Fitting a minibinder to the BACK domain of Kelch-like protein 12

How does a small protein grip a helical surface where oily side chains lie beside lysines and glutamates? Covering nonpolar groups frees them from water, but covering a charged or polar group costs energy unless it finds a new partner. This is the problem posed by our target, the BACK domain of human Kelch-like protein 12. All structures and binding effects described here are inferred by computation, and none has been measured.

The target sequence is: CLGIRDFAETHNCVDLMQAAEVFSQKHFPEVVQHEEFILLSQGEVEKLIKCDEIQVDSEEPVFEAVINWVKHAKKEREESLPNLLQYVRMPLLTPRYITDVI

The starting minibinder, 83 residues long, is: MLRLMMRVLAFIMSPYPKGAIRDNYREAEEIFYIAKRIKQARSKEERRYYRRELYRVLERIDPKYRYAFQLFVAITVLMTTHP

This is the structural model for those sequences.
């Protein structure tokens, strides 16, 4: 799906881009596990995660997607961390999850 | 990495008065380094030791800020590389 978004942008196909965005929103946990996710730019990641229509049961997958994206190229991406975290609804993270991470 | 994580803490703490980080800066720096030790612990005993140290410092922080500081610790642990 992420590769489809890049292809659509190359060929200027707005309808295909919109369909790819909807698919990413509906299948967010699966999309962020793909190798192509960590290749996205900061702006592309922001666009994906700031959409309120993401189909997730909880906020932890969104939080982990941001962390993993930053860690993939830590020296280049670490300054992006505060910017991306603003789109994560961190108060929805469970105390159990936070304790388990620690 | 400390400077980056202090920016993250500033974001987490943005609903609170600006002086909240300043008044707890020593504790924030302390738990930042403890969090790194937790991730890099080589045994369950070492990890438990540093987790205990962490919660002792958190007890010194005003209860209304503790969740924010715990979140800061969790992010620090996740961002720290394994040994």
């Amino acid at each position: 799906c992420l590769g489809i978004r890049d292809f659509a942008e190359t060929h200027n196909c707005v309808d295909l881009m919109q369909a790819a965005e909807v698919f990413s929103q509906k299948h967010f946990p699966e999309v962020v596990q793909h190798e192509e996710f960590i290749l996205l730019s900061q702006g592309e990641v922001e666009k994906l995660i700031k959409c309120d229509e993401i189909q997730v049961d909880s906020e932890e997958p969104v939080f982990e997607a941001v962390i993993n994206w930053v860690k993939h190229a830590k020296k280049e991406r670490e300054e992006s961390l505060p910017n991306l975290l603003q789109y994560v609804r961190m108060p929805l993270l469970t105390p159990r999850y936070i304790t388990d991470v620690i | 990495m400390l400077r980056l994580m202090m920016r993250v803490l500033a974001f987490i703490m943005s609903p609170y008065p600006k002086g909240a980080i300043r008044d707890n800066y020593r504790e924030a720096e302390e738990i930042f380094y403890i969090a790194k030790r937790i991730k890099q612990a080589r045994s369950k005993e070492e990890r438990r030791y540093y987790r205990r140290e962490l919660y002792r410092v958190l007890e010194r922080i005003d209860p209304k800020y503790r969740y924010a500081f715990q979140l800061f610790v969790a992010i620090t642990v996740l961002m720290t590389t394994h040994p």

Each design makes substitutions in the template, meaning the best binder so far, and replaces it only by ranking higher. Residues belong to the binder unless described as the target's.

What happens with Arg3Asn in helix 1 and Ile38Ser in helix 2?

Result: The design ranks about level, and the template stays. Arg3's salt bridge to target Glu79 disappears, as does Ile38's contact with target Ile102. Meanwhile Tyr55 settles against that isoleucine and Thr81 forms hydrogen bonds with target Lys71. Either the lost contacts matter little or the new ones compensate.

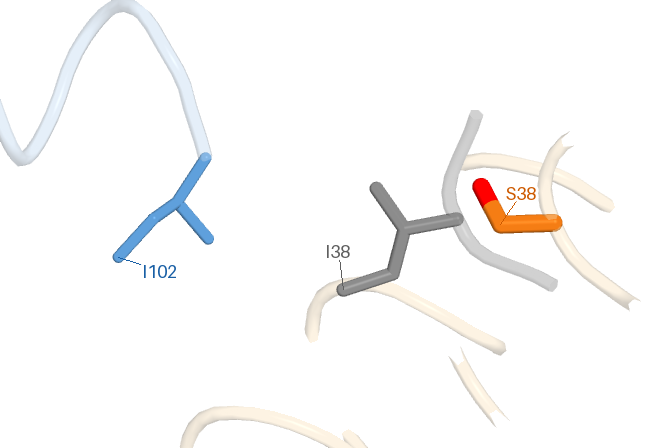
Ile38Ser is shown beside target Ile102, with the old side chain gray, the new one orange and the target blue. In every panel, a dashed line is a polar contact in that particular model; the description keeps to bonds found in a majority of the models.

What about two tyrosines, Leu4Tyr in helix 1 and Leu71Tyr in helix 4?

Result: The pair is predicted to weaken binding. In the template, Leu4 rests on target Glu78 and Pro82, and Leu71 on target Met90. The new design cannot be placed reliably, so there are no contacts to compare. Bulky rings with polar tips may fit poorly, but neither can be singled out.

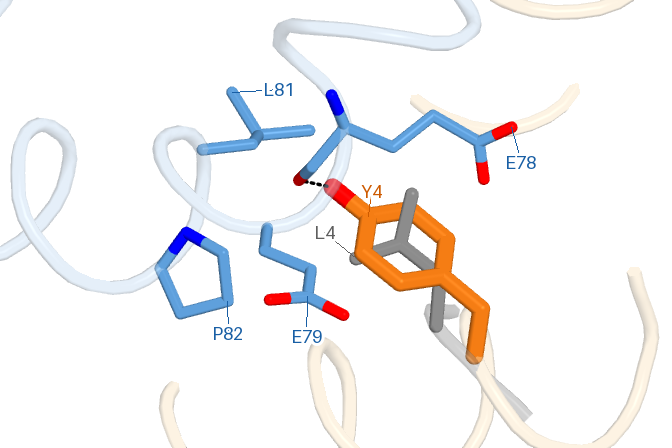
Leu4Tyr is shown with target Glu78, Glu79, Leu81 and Pro82.

How does Lys39Gln in helix 2 fare alongside Met79Tyr in helix 4?

Result: This design comes out behind in the prediction. Gln39 removes a positive charge near target Lys71, which should ease repulsion. Tyr79 keeps methionine's contacts with target Val70, Lys71, Lys74 and Leu81, but loses target Ile67. A rigid ring may follow this surface less well than a flexible chain.

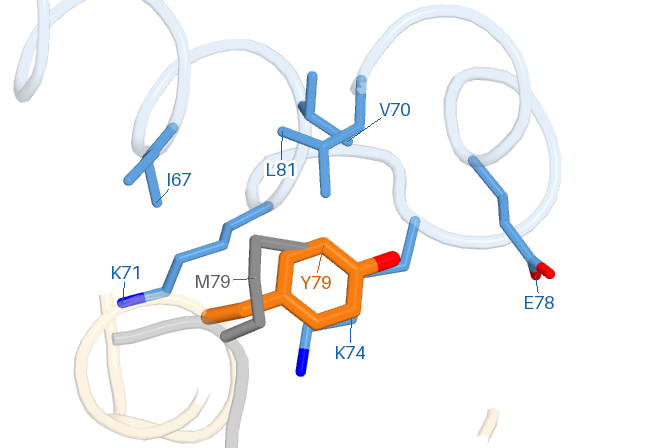
Met79Tyr appears among target Ile67, Val70, Lys71, Lys74 and Leu81.

Suppose Leu54Phe in helix 3 comes with Met79Val: which way does the ranking go?

Result: It hardly moves, so the template is kept. Phe54 covers target Ile102 as leucine does. The short Val79 retains only the packing on target Ile67 and the backbone hydrogen bond to target Lys74. Thr81 now leans on that lysine, perhaps offsetting some of the loss.

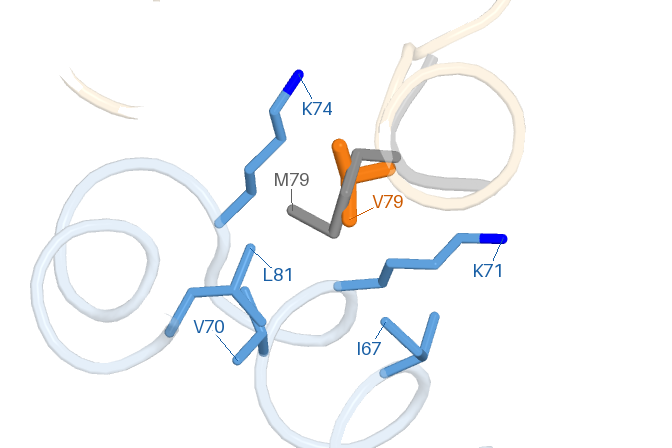
Met79Val is drawn with target Ile67, Val70, Lys71, Lys74 and Leu81.

What does Leu4Phe do by itself?

Result: It ranks slightly lower. The ring keeps leucine's contacts and adds target Leu81, but Val8 loses target Leu81 and Leu85, and Arg7 slips off target Pro82. The larger side chain seems to gain its contact at the expense of its neighbors on helix 1.

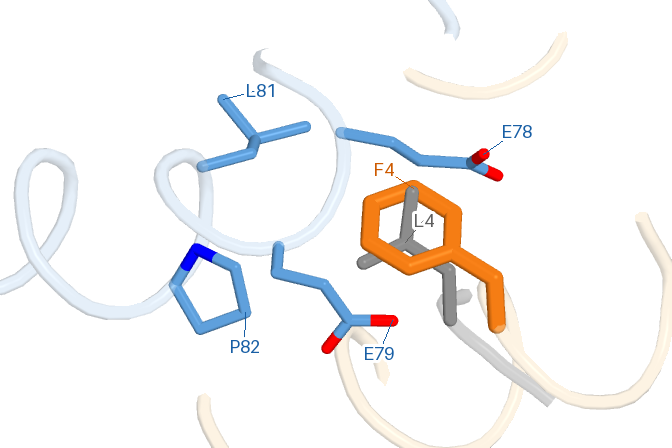
Leu4Phe is seen against target Glu78, Glu79, Leu81 and Pro82.

What would you expect from Phe11Tyr in helix 1 with Ala74Met in helix 4?

Result: Predicted binding is about the same, and neither is kept. Tyr11 forms a hydrogen bond to the backbone of target Gln86 but leaves target Leu85. Met74 reaches beyond alanine's partner, target Val101, to target Phe63, Tyr97 and Ile98. However, Arg7 loses its salt bridge, and Arg51 and Leu54 stop packing against target Ile102. Gains and losses plausibly cancel.

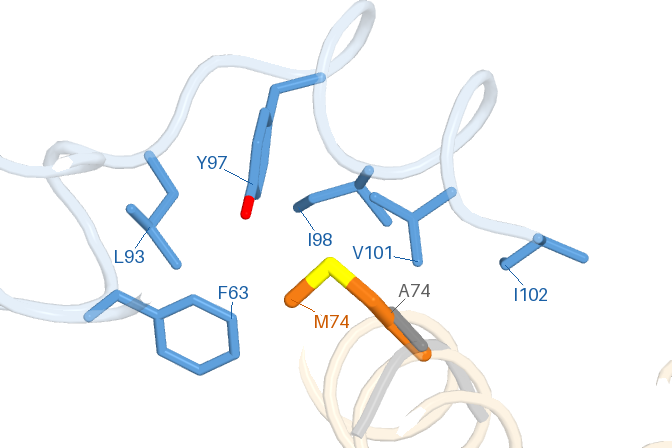
Ala74Met is shown with target Phe63, Tyr97, Ile98 and Val101.

How does the binder respond to Tyr67His in helix 4?

Result: The design comes out slightly ahead in the prediction and becomes the template. Tyr67 makes hydrogen bonds to the target backbone at Met90 and Leu93. His67 gives these up here, keeps the contact with target Ile98 and adds target Pro91. The smaller ring may sit more comfortably, and hydrogen bonds that merely replace bonds to water can be worth little.

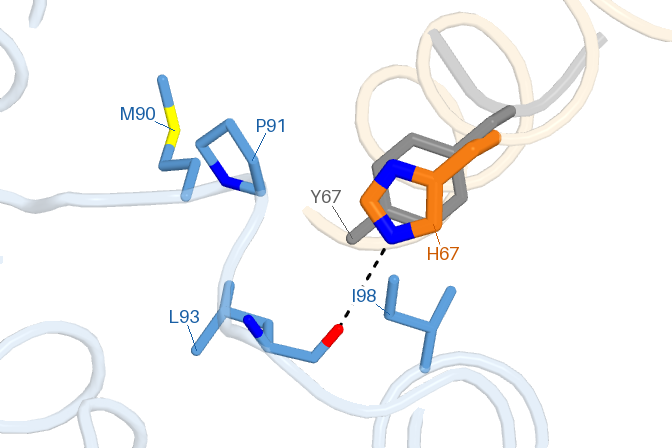
Tyr67His appears beside target Met90, Pro91, Leu93 and Ile98.

Where do Arg7Met in helix 1 and Ile75Phe in helix 4 take us?

Result: This is expected to be a far weaker binder. In the template, Arg7 pairs with target Glu79 and lies on target Pro82, while Ile75 meets target Phe63. No dependable arrangement emerges for the new complex. Earlier, Phe11Tyr with Ala74Met loses the same salt bridge without falling behind, so crowding by Phe75 is a reasonable, unproven suspicion.

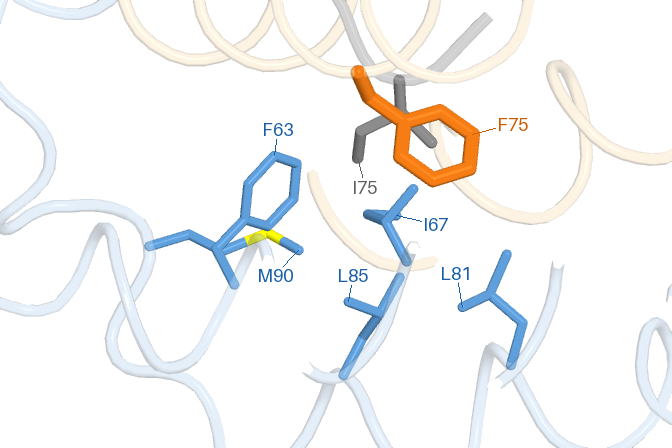
Ile75Phe is drawn among target Phe63, Ile67, Leu81, Leu85 and Met90.

What if two methionines become leucines, through Met5Leu in helix 1 and Met79Leu?

Result: The design ranks far lower. Met5 has no lasting contact with the target, whereas Met79 lies across target Ile67, Lys71, Lys74 and Leu81. That points toward position 79, although valine is tolerated there in another pairing and Leu5 could disturb the binder's own fold. The modelled complex is too uncertain to decide.

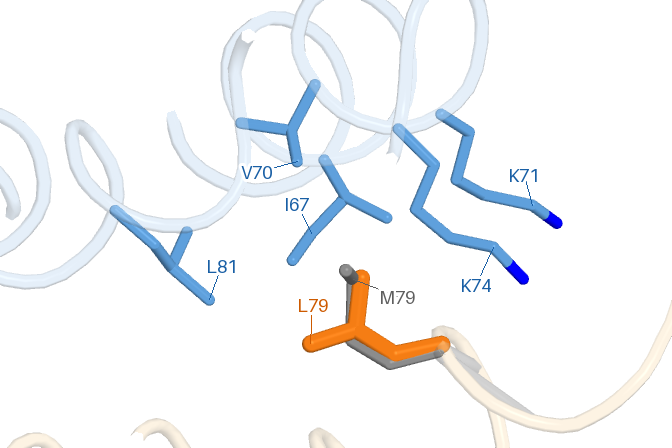
Met79Leu is shown with target Ile67, Val70, Lys71, Lys74 and Leu81.

What follows from Leu78Tyr in helix 4 and Thr81Tyr in the loop beyond it?

Result: Together they are predicted to weaken binding greatly. The template's Leu78 sits against target Phe63, Ile67 and Val101, and Thr81 only grazes target Lys74. Two large rings may overcrowd this end of the interface, but without a trustworthy placement the cause stays open.

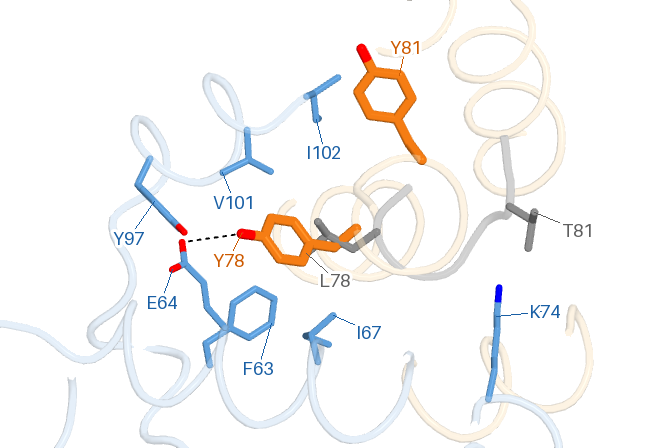
Leu78Tyr and Thr81Tyr appear with target Phe63, Ile67, Lys74 and Val101.

How would you rank Phe11Val combined with Gln70Ala in helix 4?

Result: The design ranks higher and is the new template. Val11 keeps target Leu85 and Gln86 while trading target Met90 for Pro82, and Leu71 gains target Phe63. Position 70 only brushes target Ile98 and Ile102, before and after. Less bulk may let the helices seat better, though the credit belongs to the pair.

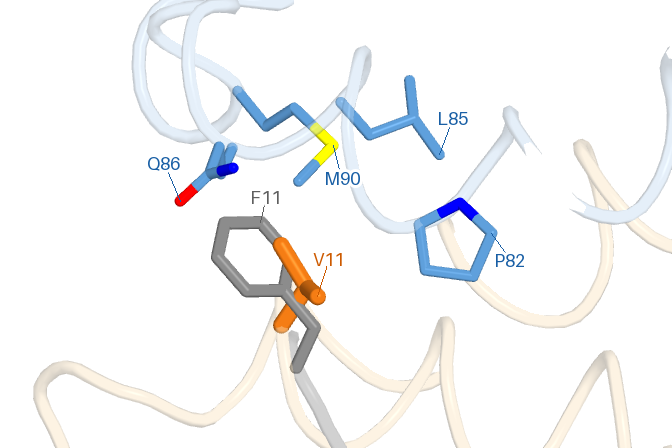
Phe11Val is seen beside target Pro82, Leu85, Gln86 and Met90.

What is the effect of Arg51Leu in helix 3?

Result: A weaker binder is expected. Arg51 both lies against target Ile102 and donates a hydrogen bond to its backbone. Leucine's side chain cannot make that bond and scarcely reaches the residue, and Leu54 loses its contact there too. Arginine's long chain and polar tip appear to suit this edge of the site.

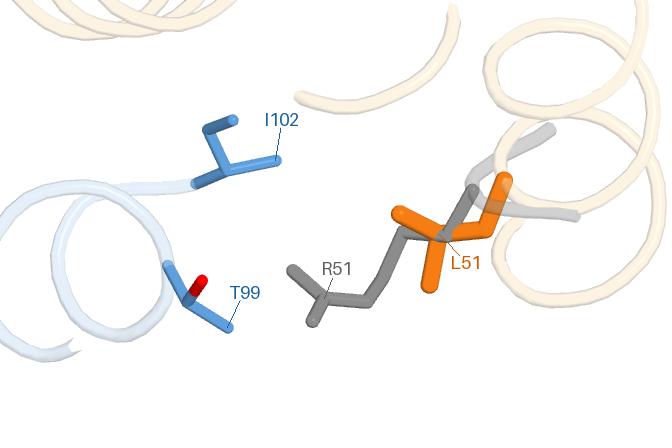
Arg51Leu is shown with target Thr99 and Ile102.

What happens when Tyr55Phe in helix 3 accompanies Val73Ala in helix 4?

Result: The pair is predicted to strengthen binding, and both enter the template. Tyr55 only skims target Thr99 and Ile102, whereas Phe55 packs against the isoleucine. Ala73 largely withdraws from that same residue, and Arg51 gains a hydrogen bond to the backbone of target Thr99. The two may jointly make a better seat for target Ile102.

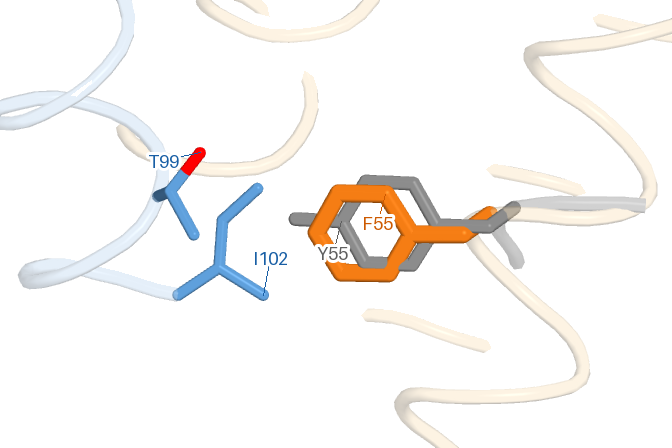
Tyr55Phe is drawn next to target Thr99 and Ile102.

And what of Arg47Val, also in helix 3?

Result: The prediction is essentially unchanged, and the template stands. Arg47's hydrogen bond to the backbone of target Ile102 goes, and valine finds no steady partner. Arg51 loses its bond to that residue too, while Thr81 gains contact with target Lys74. These particular hydrogen bonds seem to contribute little overall.

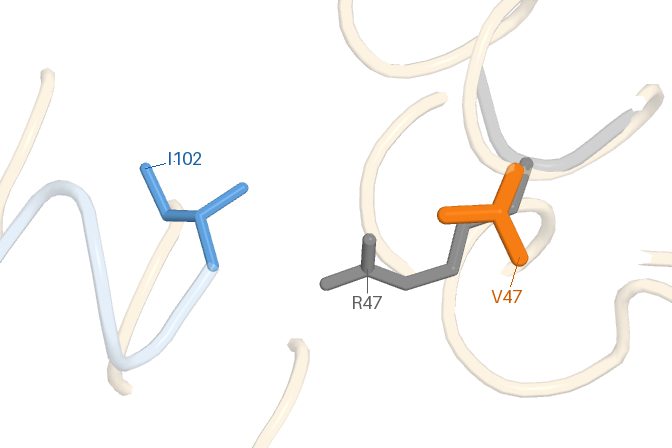
Arg47Val appears with target Ile102.

How does the reversal Phe55Tyr do together with Leu71Ile?

Result: The design roughly ties with the template and is not adopted. Tyr55 again makes only glancing contact. Ile71 keeps target Met90 and Ile98 but loses target Phe63 and Leu93, while Ala74 picks up target Ile98. The tie suggests that Phe55 is not essential, though the second substitution clouds the comparison.

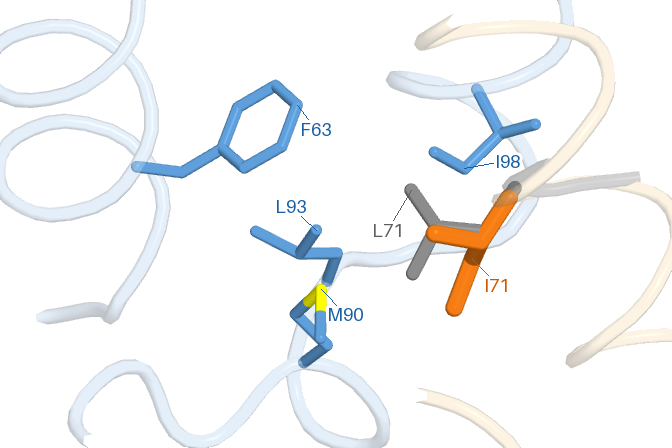
Leu71Ile is shown among target Phe63, Met90, Leu93 and Ile98.

What do the neighboring substitutions Leu78Met and Met79Gln produce?

Result: The design falls behind in the prediction. Met78 preserves leucine's contacts. Gln79 keeps target Leu81 and the backbone hydrogen bond to target Lys74, but no longer packs against target Val70 or Lys74. Its amide is probably a poor match for these hydrocarbon surfaces, although Met78 may share the cost.

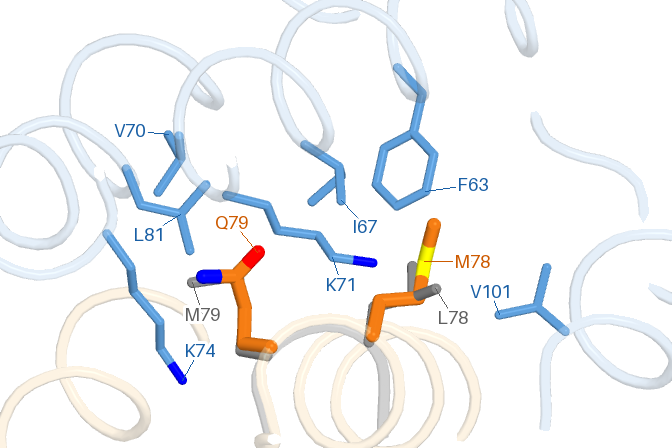
Leu78Met and Met79Gln are drawn with target Phe63, Ile67, Val70, Lys74, Leu81 and Val101.

How does Leu78Tyr behave on its own?

Result: It is predicted to weaken binding. Tyr78 retains target Phe63, Ile67 and Val101 and even adds hydrogen bonds to target Glu64 and Tyr97, while Arg51 loses its bond to target Ile102. The contacts do not readily explain the drop. Perhaps the new bonds fail to repay the cost of fitting the ring and stripping water from its hydroxyl.

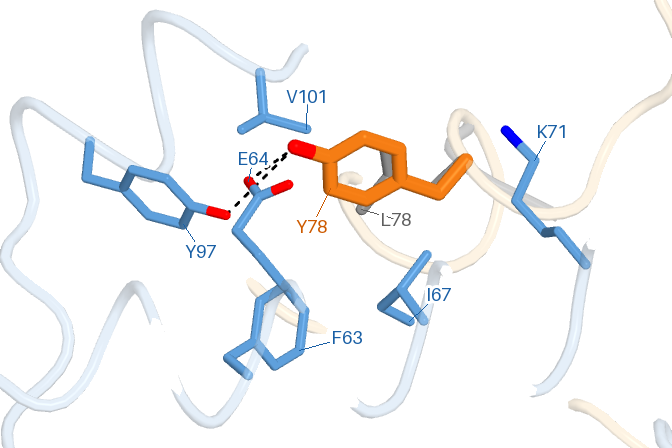
Leu78Tyr is seen with target Phe63, Glu64, Ile67, Tyr97 and Val101.

Where does Ala10Pro in helix 1 land when paired with Leu71Ile?

Result: It ranks about even, leaving the template in place. Neither residue at position 10 steadily engages the target. Ile71 again gives up target Phe63 and Leu93 as Ala74 gains target Ile98. Proline usually strains a helix, but no net penalty shows here.

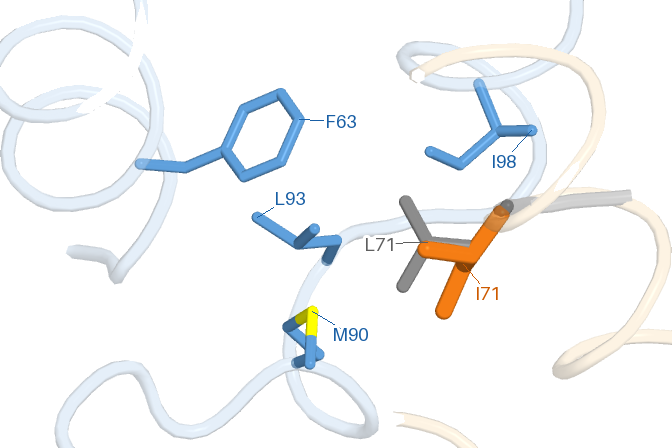
Leu71Ile appears beside target Phe63, Met90, Leu93 and Ile98.

What do you predict for Arg7Ile with Val11Leu?

Result: Expected binding is much the same, so the template remains. Ile7 stays on target Pro82 but cannot form the salt bridge to target Glu79. Leu11 keeps valine's partners and extends to target Met90. The extra packing may balance the lost charge pair, or that pair may be worth little.

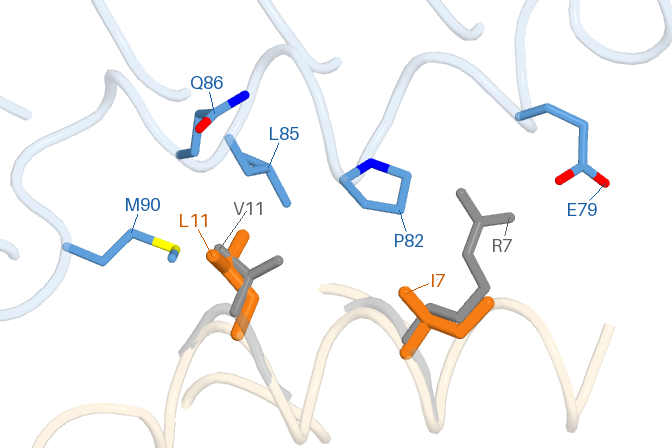
Val11Leu and Arg7Ile are shown with target Glu79, Pro82, Leu85, Gln86 and Met90.

The best design overall carries Phe11Val, Tyr55Phe, Tyr67His, Gln70Ala and Val73Ala. It ranks far higher than the starting binder, and its interface is predicted with confidence.

Its sequence is: MLRLMMRVLAVIMSPYPKGAIRDNYREAEEIFYIAKRIKQARSKEERRYYRRELFRVLERIDPKYRHAFALFAAITVLMTTHP

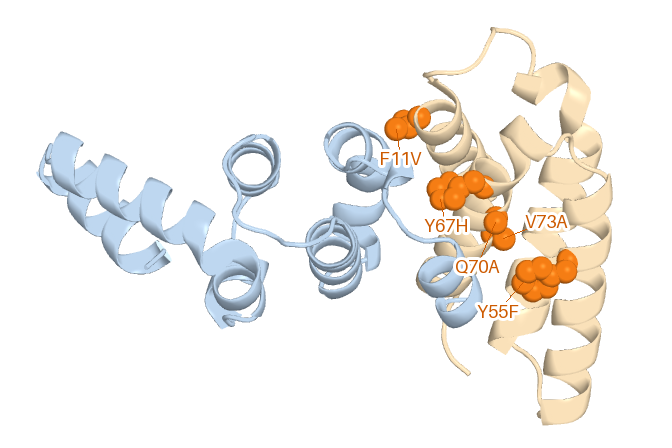
The whole final complex is shown with the target pale blue, the binder pale orange and the side chains that differ from the start as orange spheres.

So what does this target want from a binder? The predictions favor a nonpolar face of moderately sized side chains. Helix 4 supplies its center, with Leu71, Ala74, Ile75 and Leu78 covering target Phe63, Ile67, Met90, Leu93, Ile98 and Val101. Flexible Met79 spans target Val70, Lys74 and Leu81, and histidine is slightly preferred to tyrosine at position 67. On helix 1, Leu4, Val8 and Val11 cover the patch around target Pro82 and Leu85.

Around target Ile102, the predictions favor Arg51, which combines packing with hydrogen bonds to the target backbone, alongside hydrophobic residues at positions 54 and 55. Alanines at 70 and 73 are favored in combination with Val11 and Phe55, respectively. The arginines at 3, 7 and 47 look more negotiable, since each is replaced in a design that holds level.

The predictions argue against leucine at 51, tyrosine at 78 and, mildly, phenylalanine at 4. Paired substitutions also cast doubt on aromatic rings at 71 and 75, and on tyrosine, leucine or glutamine at 79. On this surface, they favor a side chain that fits among its neighbors over one that simply adds bulk or hydrogen bonds.